# Substitutions in a minibinder against the ferric uptake regulation protein

Target, the bacterial ferric uptake regulation protein: MKLADKKELLQKYLHEKGLKSTVQRDDIIDTFFKANTHISLEELLKKVRRKNSKIGYATVYRTMKLLTECGIALERQFGDGQTRYEHIPDDSHHDHCICVKCGKIIEFENQKIEHLQKEIADKLNFTVNNHKLELYGLCSKCAD

Starting minibinder, 63 residues: GSFSSSSSFSSSERRRLAREARRRFRREIREEVRKDGGGVTERELRRLYNPDFIRDLINFFFQ

Folding the sequences together gives this model.
């Protein structure tokens, strides 16, 4: 999913929640997605304040909660209680929804599903090289 | 991480800075809510009683 697509998803989520877009939130989002590593809230604050020194801690905190709620950021906690945020790599594999009536194939990505798969593999001490997830059902046209 | 000569605060200073950090965080939330139309969440308020979160706020605001 490209950055523009992620921003569009967030805009839909904000509209659904009755929230307005802000320039400060956009700055935080741009900074977050340019970071290629797991990033803590404190490190993200430092990076964002280089661009806009007026951005506060609460703004970054609430922005990251919104990104996590809409599924374009993953919140991870380690045993020391420190929270880090991960964005989904652009080269993530697509899973498929397949309409059994018309044969339409809808590609999707969901990082929560990917995280759960990793958790299961880790618990079983299993190295995953590939996975395939297919959901069979009806597309919106065929369900009407 | 670097070692800093100003990295620790006394117990009385820490309590004072904690009160100020909570006040600034609440002020920032109120201003953000006015701009975006959202509300303050219960989870946000509970964060203000987490010692690790308050330590991070103090470091951010006063270092």
């Amino acid at each position: 999913m490209k950055l523009a697509d992620k921003k569009e998803l967030l805009q839909k989520y904000l509209h659904e929640k009755g929230l307005k877009s802000t320039v400060q939130r956009d700055d935080i989002i741009d900074t977050f997605f340019k970071a290629n590593t797991h990033i803590s809230l404190e490190e993200l604050l430092k990076k964002v304040r280089r661009k806009n020194s007026k951005i506060g801690y609460a703004t970054v905190y609430r922005t990251m909660k919104l990104l996590t709620e809409c599924g374009i950021a993953l919140e991870r906690q380690f045993g020391d209680g420190q929270t880090r945020y991960e964005h989904i790599p652009d080269d993530s594999h697509h899973d498929h929804c397949i309409c059994v009536k018309c044969g339409k194939i809808i590609e999707f990505e969901n990082q929560k599903i990917e995280h759960l798969q990793k958790e299961i593999a880790d618990k079983l001490n299993f190295t995953v090289n590939n996975h395939k997830l297919e959901l069979y059902g009806l597309c919106s046209k065929c369900a009407d | 991480g670097s070692f800093s000569s100003s990295s620790s605060f006394s117990s009385s200073e820490r309590r004072r800075l904690a009160r100020e950090a909570r006040r600034r965080f609440r002020r920032e939330i109120r201003e953000e809510v006015r701009k975006d139309g959202g509300g303050v969440t219960e989870r946000e308020l509970r964060r203000l009683y987490n010692p690790d979160f308050i330590r991070d706020l103090i470091n951010f605001f006063f270092q």

The site centred on a target helix carrying Y57, A58, T59, Y61, R62 and K65, flanked by target K20 and R25 and by a helix bearing target E42, L45 and R49. The binder's first helix presented F25, E28, I29, E32 and D36. A loop containing G39 led to E44 and R47 on its second helix, and its third placed F53, L57 and F60 against target Y57.

All structures and outcomes here were computed, not measured. Each mutant was built from and compared with the working design, the best sequence up to that point.

## F60I

F60I was expected to improve binding greatly. The phenylalanine had rested on target L45 and Y57, whereas isoleucine met target E42 and Y57. Binder V33 gained contact with target R62, but binder E28 lost its hydrogen bonds to the target backbone. These mixed changes did not explain so large a gain. The mutant became the working design.

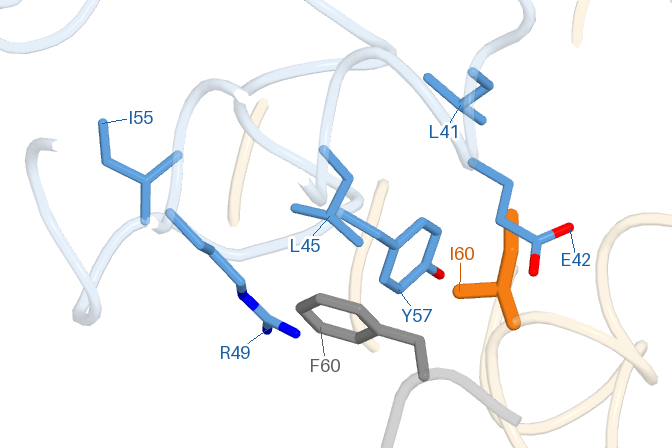
F60I, with the old side chain gray, the new one orange, and target residues including E42, L45 and Y57 blue. The close-ups each come from a single predicted structure, whose polar contacts are dashed; the description keeps to bonds found in a majority of the models.

## I29L and R43E

This pair was flagged for a gain in predicted affinity. Binder position 29 exchanged contact with target Y61 for packing against target A58 and R62. On the second helix, R43 had lacked a steady partner, while E43 formed a salt bridge with target K65. An acid plausibly suited this basic patch, although either substitution could have been responsible. Both were carried forward.

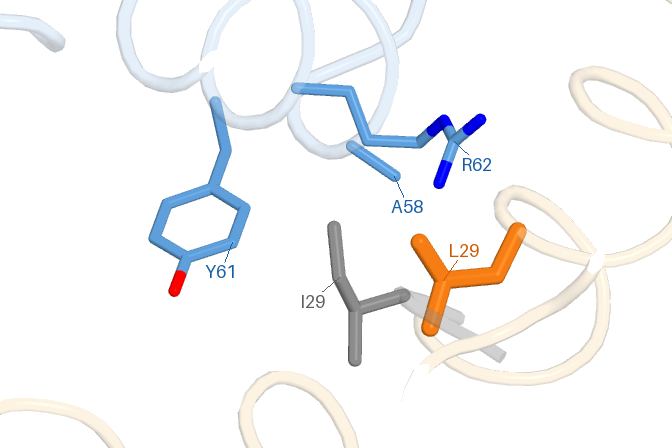
I29L beside target A58, Y61 and R62.

## E43Y and E44L

With E43Y and E44L, predicted affinity went sharply down. Binder E43 had paired with target K65, and E44 with target R62 and K65. Neither replacement carried a charge to meet those basic residues, a likely cost, but the mutant could not be placed reliably on the target. It was set aside.

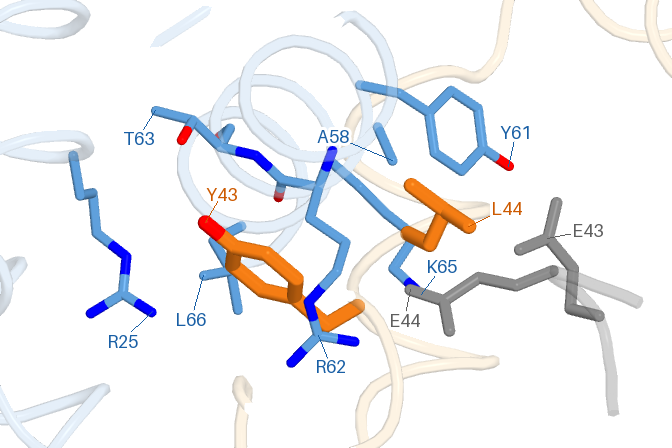
E43Y and E44L overlaid on the working design's pose, near target Y61, R62 and K65.

## E28S

Introduced into the binder, E28S gave a much lower modelled affinity. In the working design, E28 lay against target G56 and again hydrogen-bonded to the backbone of target Y57 and A58. A carboxylate suits the exposed amides at the start of a helix, and serine was probably too short to replace it. No dependable complex emerged to check this, and E28 stayed.

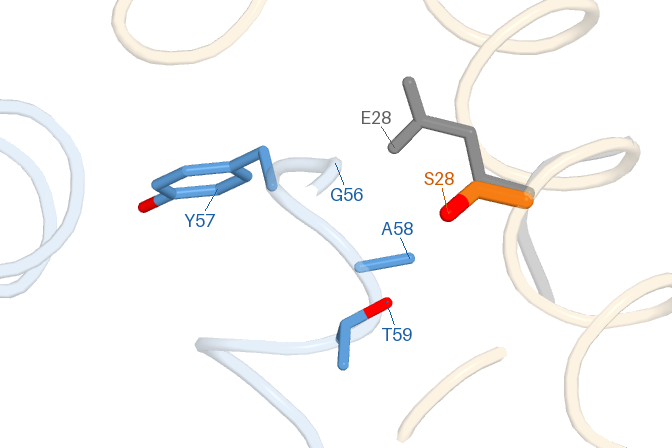
E28S overlaid on the working design's pose, near target G56, Y57 and A58.

## E32N and E43P

E32N with E43P was expected to weaken binding greatly. Binder N32 hydrogen-bonded to target T59 and R62 but lacked the glutamate's salt bridge to target R25. Target K65 lost its bridges to binder positions 43 and 44. Lost charge pairing offered one explanation, and proline's tendency to distort helices another. Neither substitution was kept.

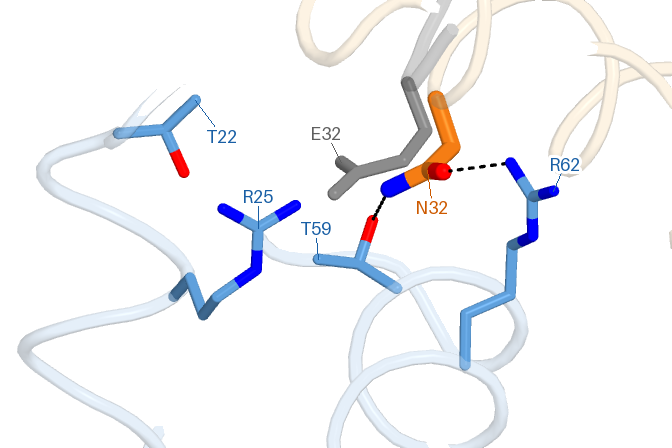
E32N among target T22, R25, T59 and R62.

## D36Q

D36Q was flagged for a loss of predicted affinity. At the end of the binder's first helix, D36 had bridged to target R25 and R62. Glutamine kept the backbone hydrogen bond with target K20 and still met target R25, but through packing and a hydrogen bond. This single substitution suggested that the charge mattered, and D36 remained.

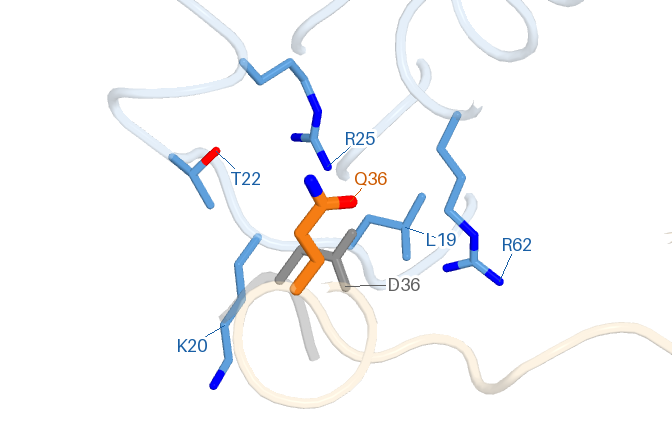
D36Q beside target K20, R25 and R62.

## D36A and E44L

Computed affinity fell steeply with D36A and E44L. Both binder acids had paired with target R62, with D36 also reaching target R25 and E44 target K65. Nonpolar side chains could not supply those bridges, which may explain why the binding mode was uncertain. The pair was dropped.

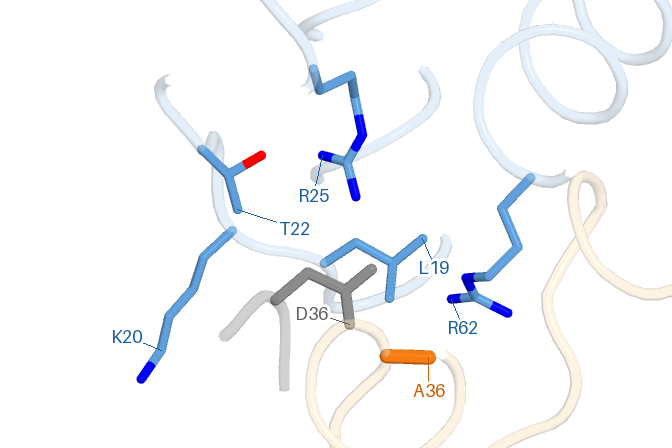
D36A overlaid on the working design's pose, near target K20, R25 and R62.

## V33A, D36Q, G39K and I60L

Together, these substitutions gave a severely reduced predicted affinity. Binder V33 and G39 had only grazed target R62, while I60 lay against target E42 and Y57. Removing the D36 charge and adding a lysine near target R62 seemed unfavorable, but no trustworthy pose emerged and the effects could not be separated. None was retained.

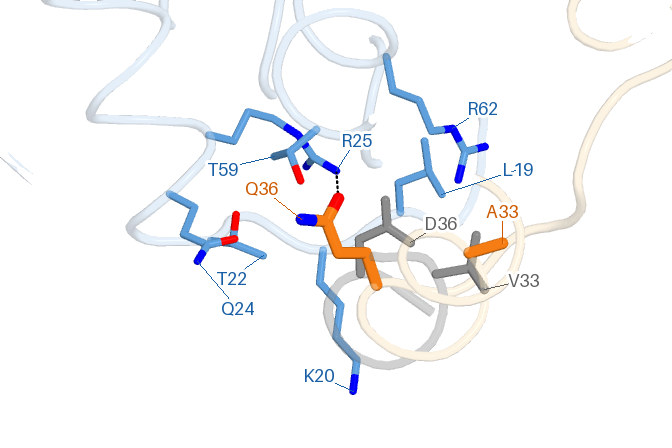
D36Q and V33A near target K20, R25, T59 and R62.

## L29K, F53Y, D56L and I60Q

This set was expected to weaken binding substantially. Binder L29 had covered target A58 and R62, F53 target Y57 and Y61, and I60 target E42 and Y57; binder D56 had no consistent partner. Making the packing residues more polar may have spoiled the fit, although their new contacts could not be assigned. The working design stood.

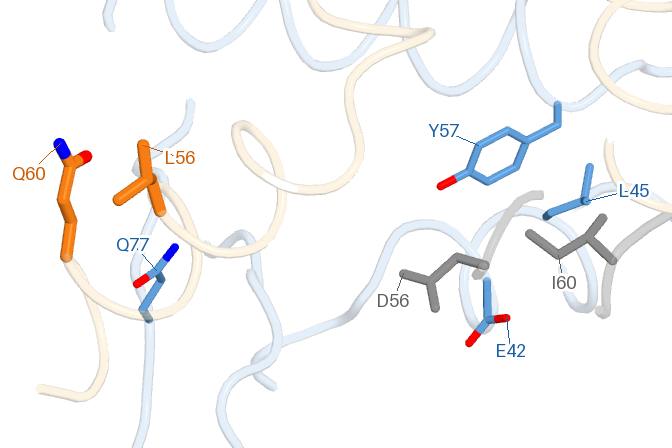
I60Q and D56L overlaid on the working design's pose, near target E42, L45, Y57 and Q77.

## F25D, K35S, D36E and L57N

This mutant was flagged for a large loss of predicted affinity. Binder F25 and L57 had both leaned on target Y57, and small polar replacements probably left its ring poorly covered. K35S shortened a peripheral side chain, while D36E preserved the charge that met target R25 and R62 but lengthened its reach. The modelled placement was unreliable, and nothing was carried forward.

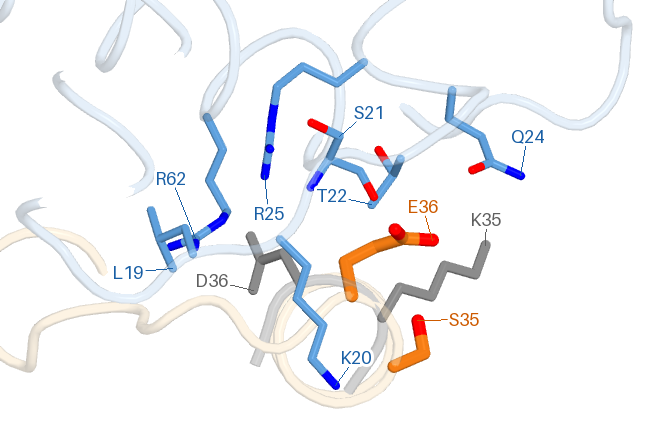
D36E and K35S overlaid on the working design's pose, near target K20, Q24, R25 and R62.

## D36L and E43K

Predicted affinity dropped sharply with D36L and E43K. The binder shifted, and L36 touched target T22 in place of the aspartate's bonds to target K20, R25 and R62. Binder K43 lost the bridge to target K65 and found no stable alternative. A less acidic face apparently suited this region poorly, and the mutant was discarded.

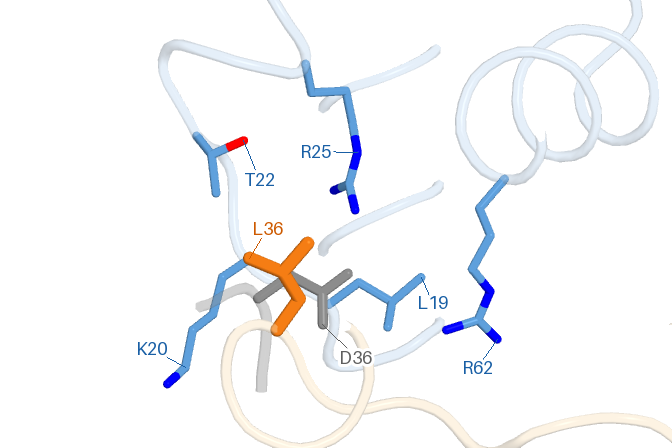
D36L among target K20, T22, R25 and R62.

## E28Y, E32A, G39Y and F53I

Introduced together, these substitutions greatly lowered modelled affinity. They removed the binder carboxylates that had met the target backbone at Y57 and A58 and engaged target R25 and T59. They also added bulk to the loop and took a ring away from target Y57 and Y61. Without a credible pose, no single cause stood out. The working design was unchanged.

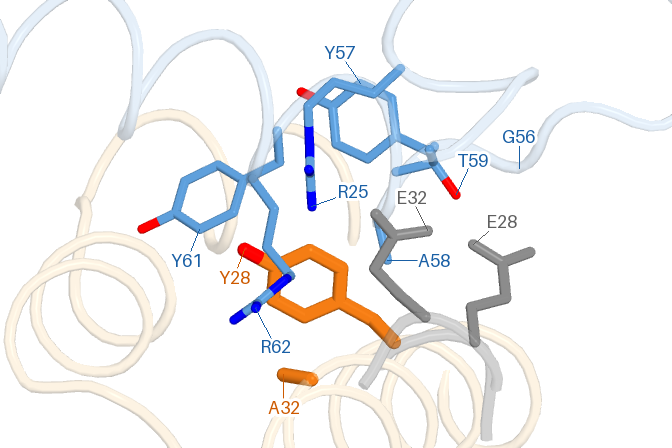
E32A and E28Y overlaid on the working design's pose, near target R25, Y57, A58 and T59.

## G39E and R47V

G39E with R47V was expected to improve binding. Binder G39 had skimmed target R62, whereas E39 hydrogen-bonded to it through its own backbone. V47, like the arginine before it, only brushed target Y61, and binder E44 lost its bridge to target K65. The contacts explained little, though a more negative binder may have complemented the basic site. Both substitutions entered the working design.

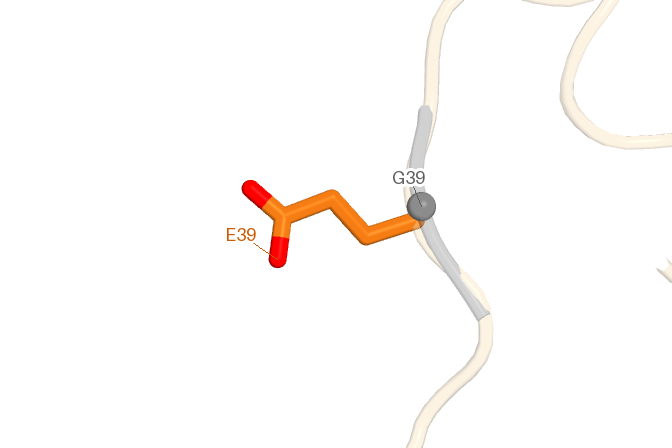
G39E, with no target residue close enough to be drawn.

## F25V

F25V was flagged for a large loss of computed affinity. The phenylalanine had spanned target Y57, A58 and Y61, but valine reached only Y57. The binder moved, breaking the bridge from its E32 to target R25 and the bonds from its D36 to target K20 and R62. The ring thus appeared to seat the whole first helix, and F25 was retained.

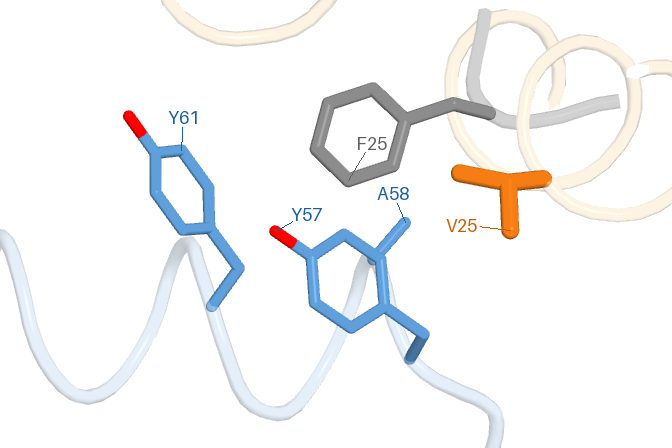
F25V against target Y57, A58 and Y61.

## V33Y and V47W

Predicted affinity went down with V33Y and V47W. Binder Y33 turned a glancing contact with target R62 into packing and a hydrogen bond, while W47 lost the light touch on target Y61. Binder E28 also lost contact with target G56 and its bond to the Y57 backbone. The added bulk may have cost more elsewhere than it gained locally, and both valines stayed.

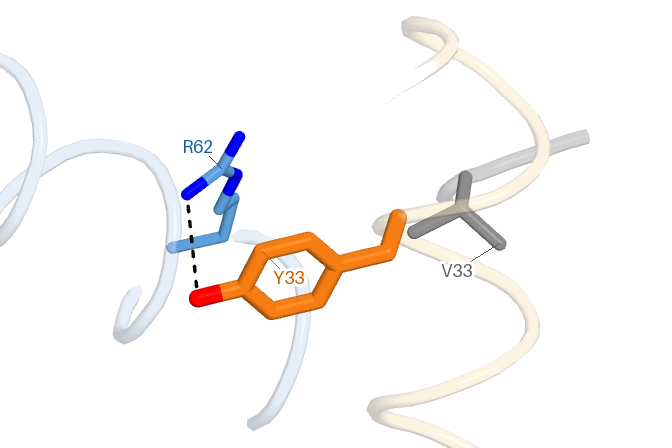
V33Y beside target R62.

## G38D and L57M

This pair was expected to weaken binding greatly. In the binder loop, D38 packed against target L19 and bridged to target R62, which glycine had scarcely reached. M57 kept the leucine's contact with target Y57. However, binder D56 approached the like-charged target E42, and binder E28 lost its bond to the target Y57 backbone. These changes only partly explained the size of the drop. Neither substitution was adopted.

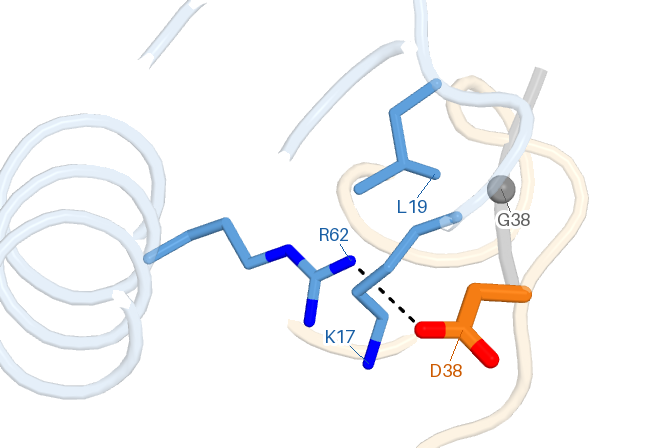
G38D near target K17, L19 and R62.

## L29M, K35R, E44D and I60W

This combination was flagged for a gain in predicted affinity. Binder M29 extended its packing from target A58 to Y61 and R62. R35 replaced a loosely engaged lysine, lying against target Q24 and hydrogen-bonding to target T59. D44 bridged to target K65 as well as R62, and W60 added target L45, K46 and R49 to the isoleucine's contacts. Broader packing and polar pairing plausibly helped, though no substitution was isolated. All were carried forward.

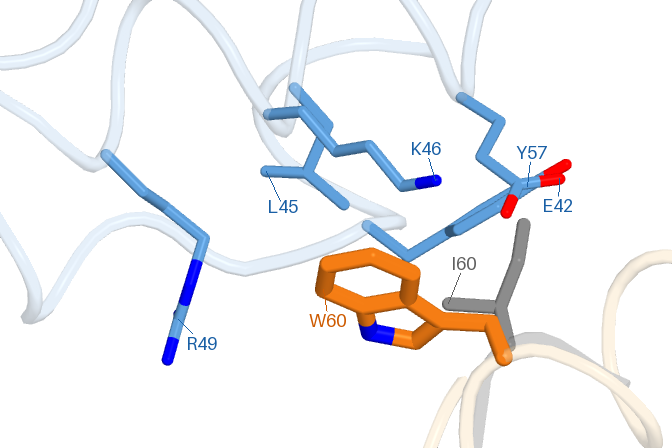
I60W against target E42, L45, K46, R49 and Y57.

## R35V, D36M, E43M and D44K

Modelled affinity fell heavily with these substitutions. Binder R35 had bonded to target T59, D36 and D44 had paired with target R25, R62 and K65 between them, and E43 had been marginal. Removing the acids and putting lysine opposite basic residues probably undid the charge match. The mutant had no well-defined pose and was set aside.

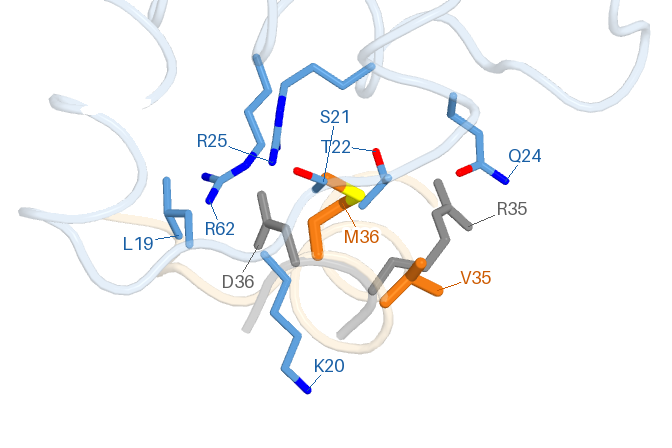
D36M and R35V overlaid on the working design's pose, near target K20, Q24, R25 and R62.

## F25Y and E39D

Introduced into the binder, F25Y and E39D gave a lower predicted affinity. Y25 still met target Y57 and A58 but lost Y61, and binder M29 lost target A58 and Y61. Loop position 39 stayed at the fringe of target R62. The added hydroxyl may have disturbed the packing, although E39D could not be excluded. Neither was kept.

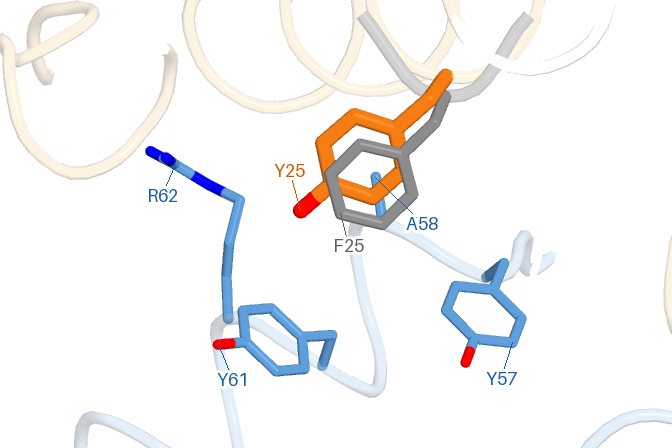
F25Y beside target Y57, A58, Y61 and R62.

## What this target wants from a binder

The best design overall carried I29M, K35R, G39E, R43E, E44D, R47V and F60W relative to the start. It ranked far above the start in predicted binding, with a confidently modelled interface.

Final sequence: GSFSSSSSFSSSERRRLAREARRRFRREMREEVRRDGGEVTEEDLRVLYNPDFIRDLINWFFQ

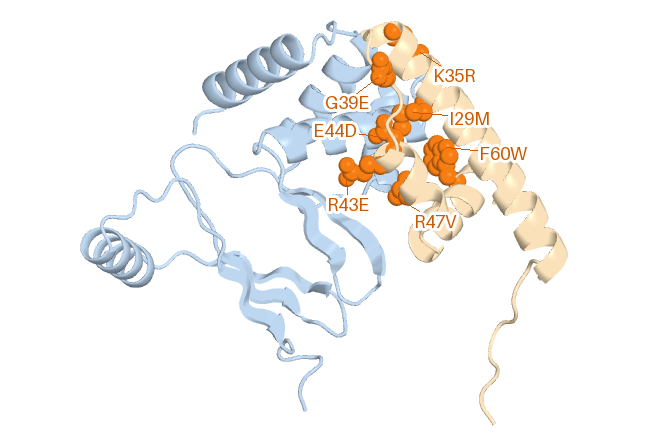
The final complex, with the target pale blue, the binder pale orange and side chains that differ from the start as orange spheres.

The predictions favored hydrophobic cover for target Y57, A58 and Y61, supplied by binder F25, M29, V47, F53 and L57. Phenylalanine at 25 had the most direct support. Binder position 60 followed no simple size rule: isoleucine outperformed phenylalanine, yet tryptophan belonged to the best combination.

Around that patch, they favored well-placed binder acids: E28 at the target backbone of Y57 and A58, E32 at target R25 and T59, D36 between target R25 and R62, and aspartate or glutamate at 44 facing target R62 and K65. Binder R35 added a hydrogen bond to target T59.

They disfavored shrinking binder F25, neutralizing E28 or D36, and combinations that stripped away acids or made the packing residues polar. An extra salt bridge or hydrogen bond did not ensure better predicted binding, as the mutants carrying D38 and Y33 showed, so each new contact had to be weighed against changes across the rest of the interface.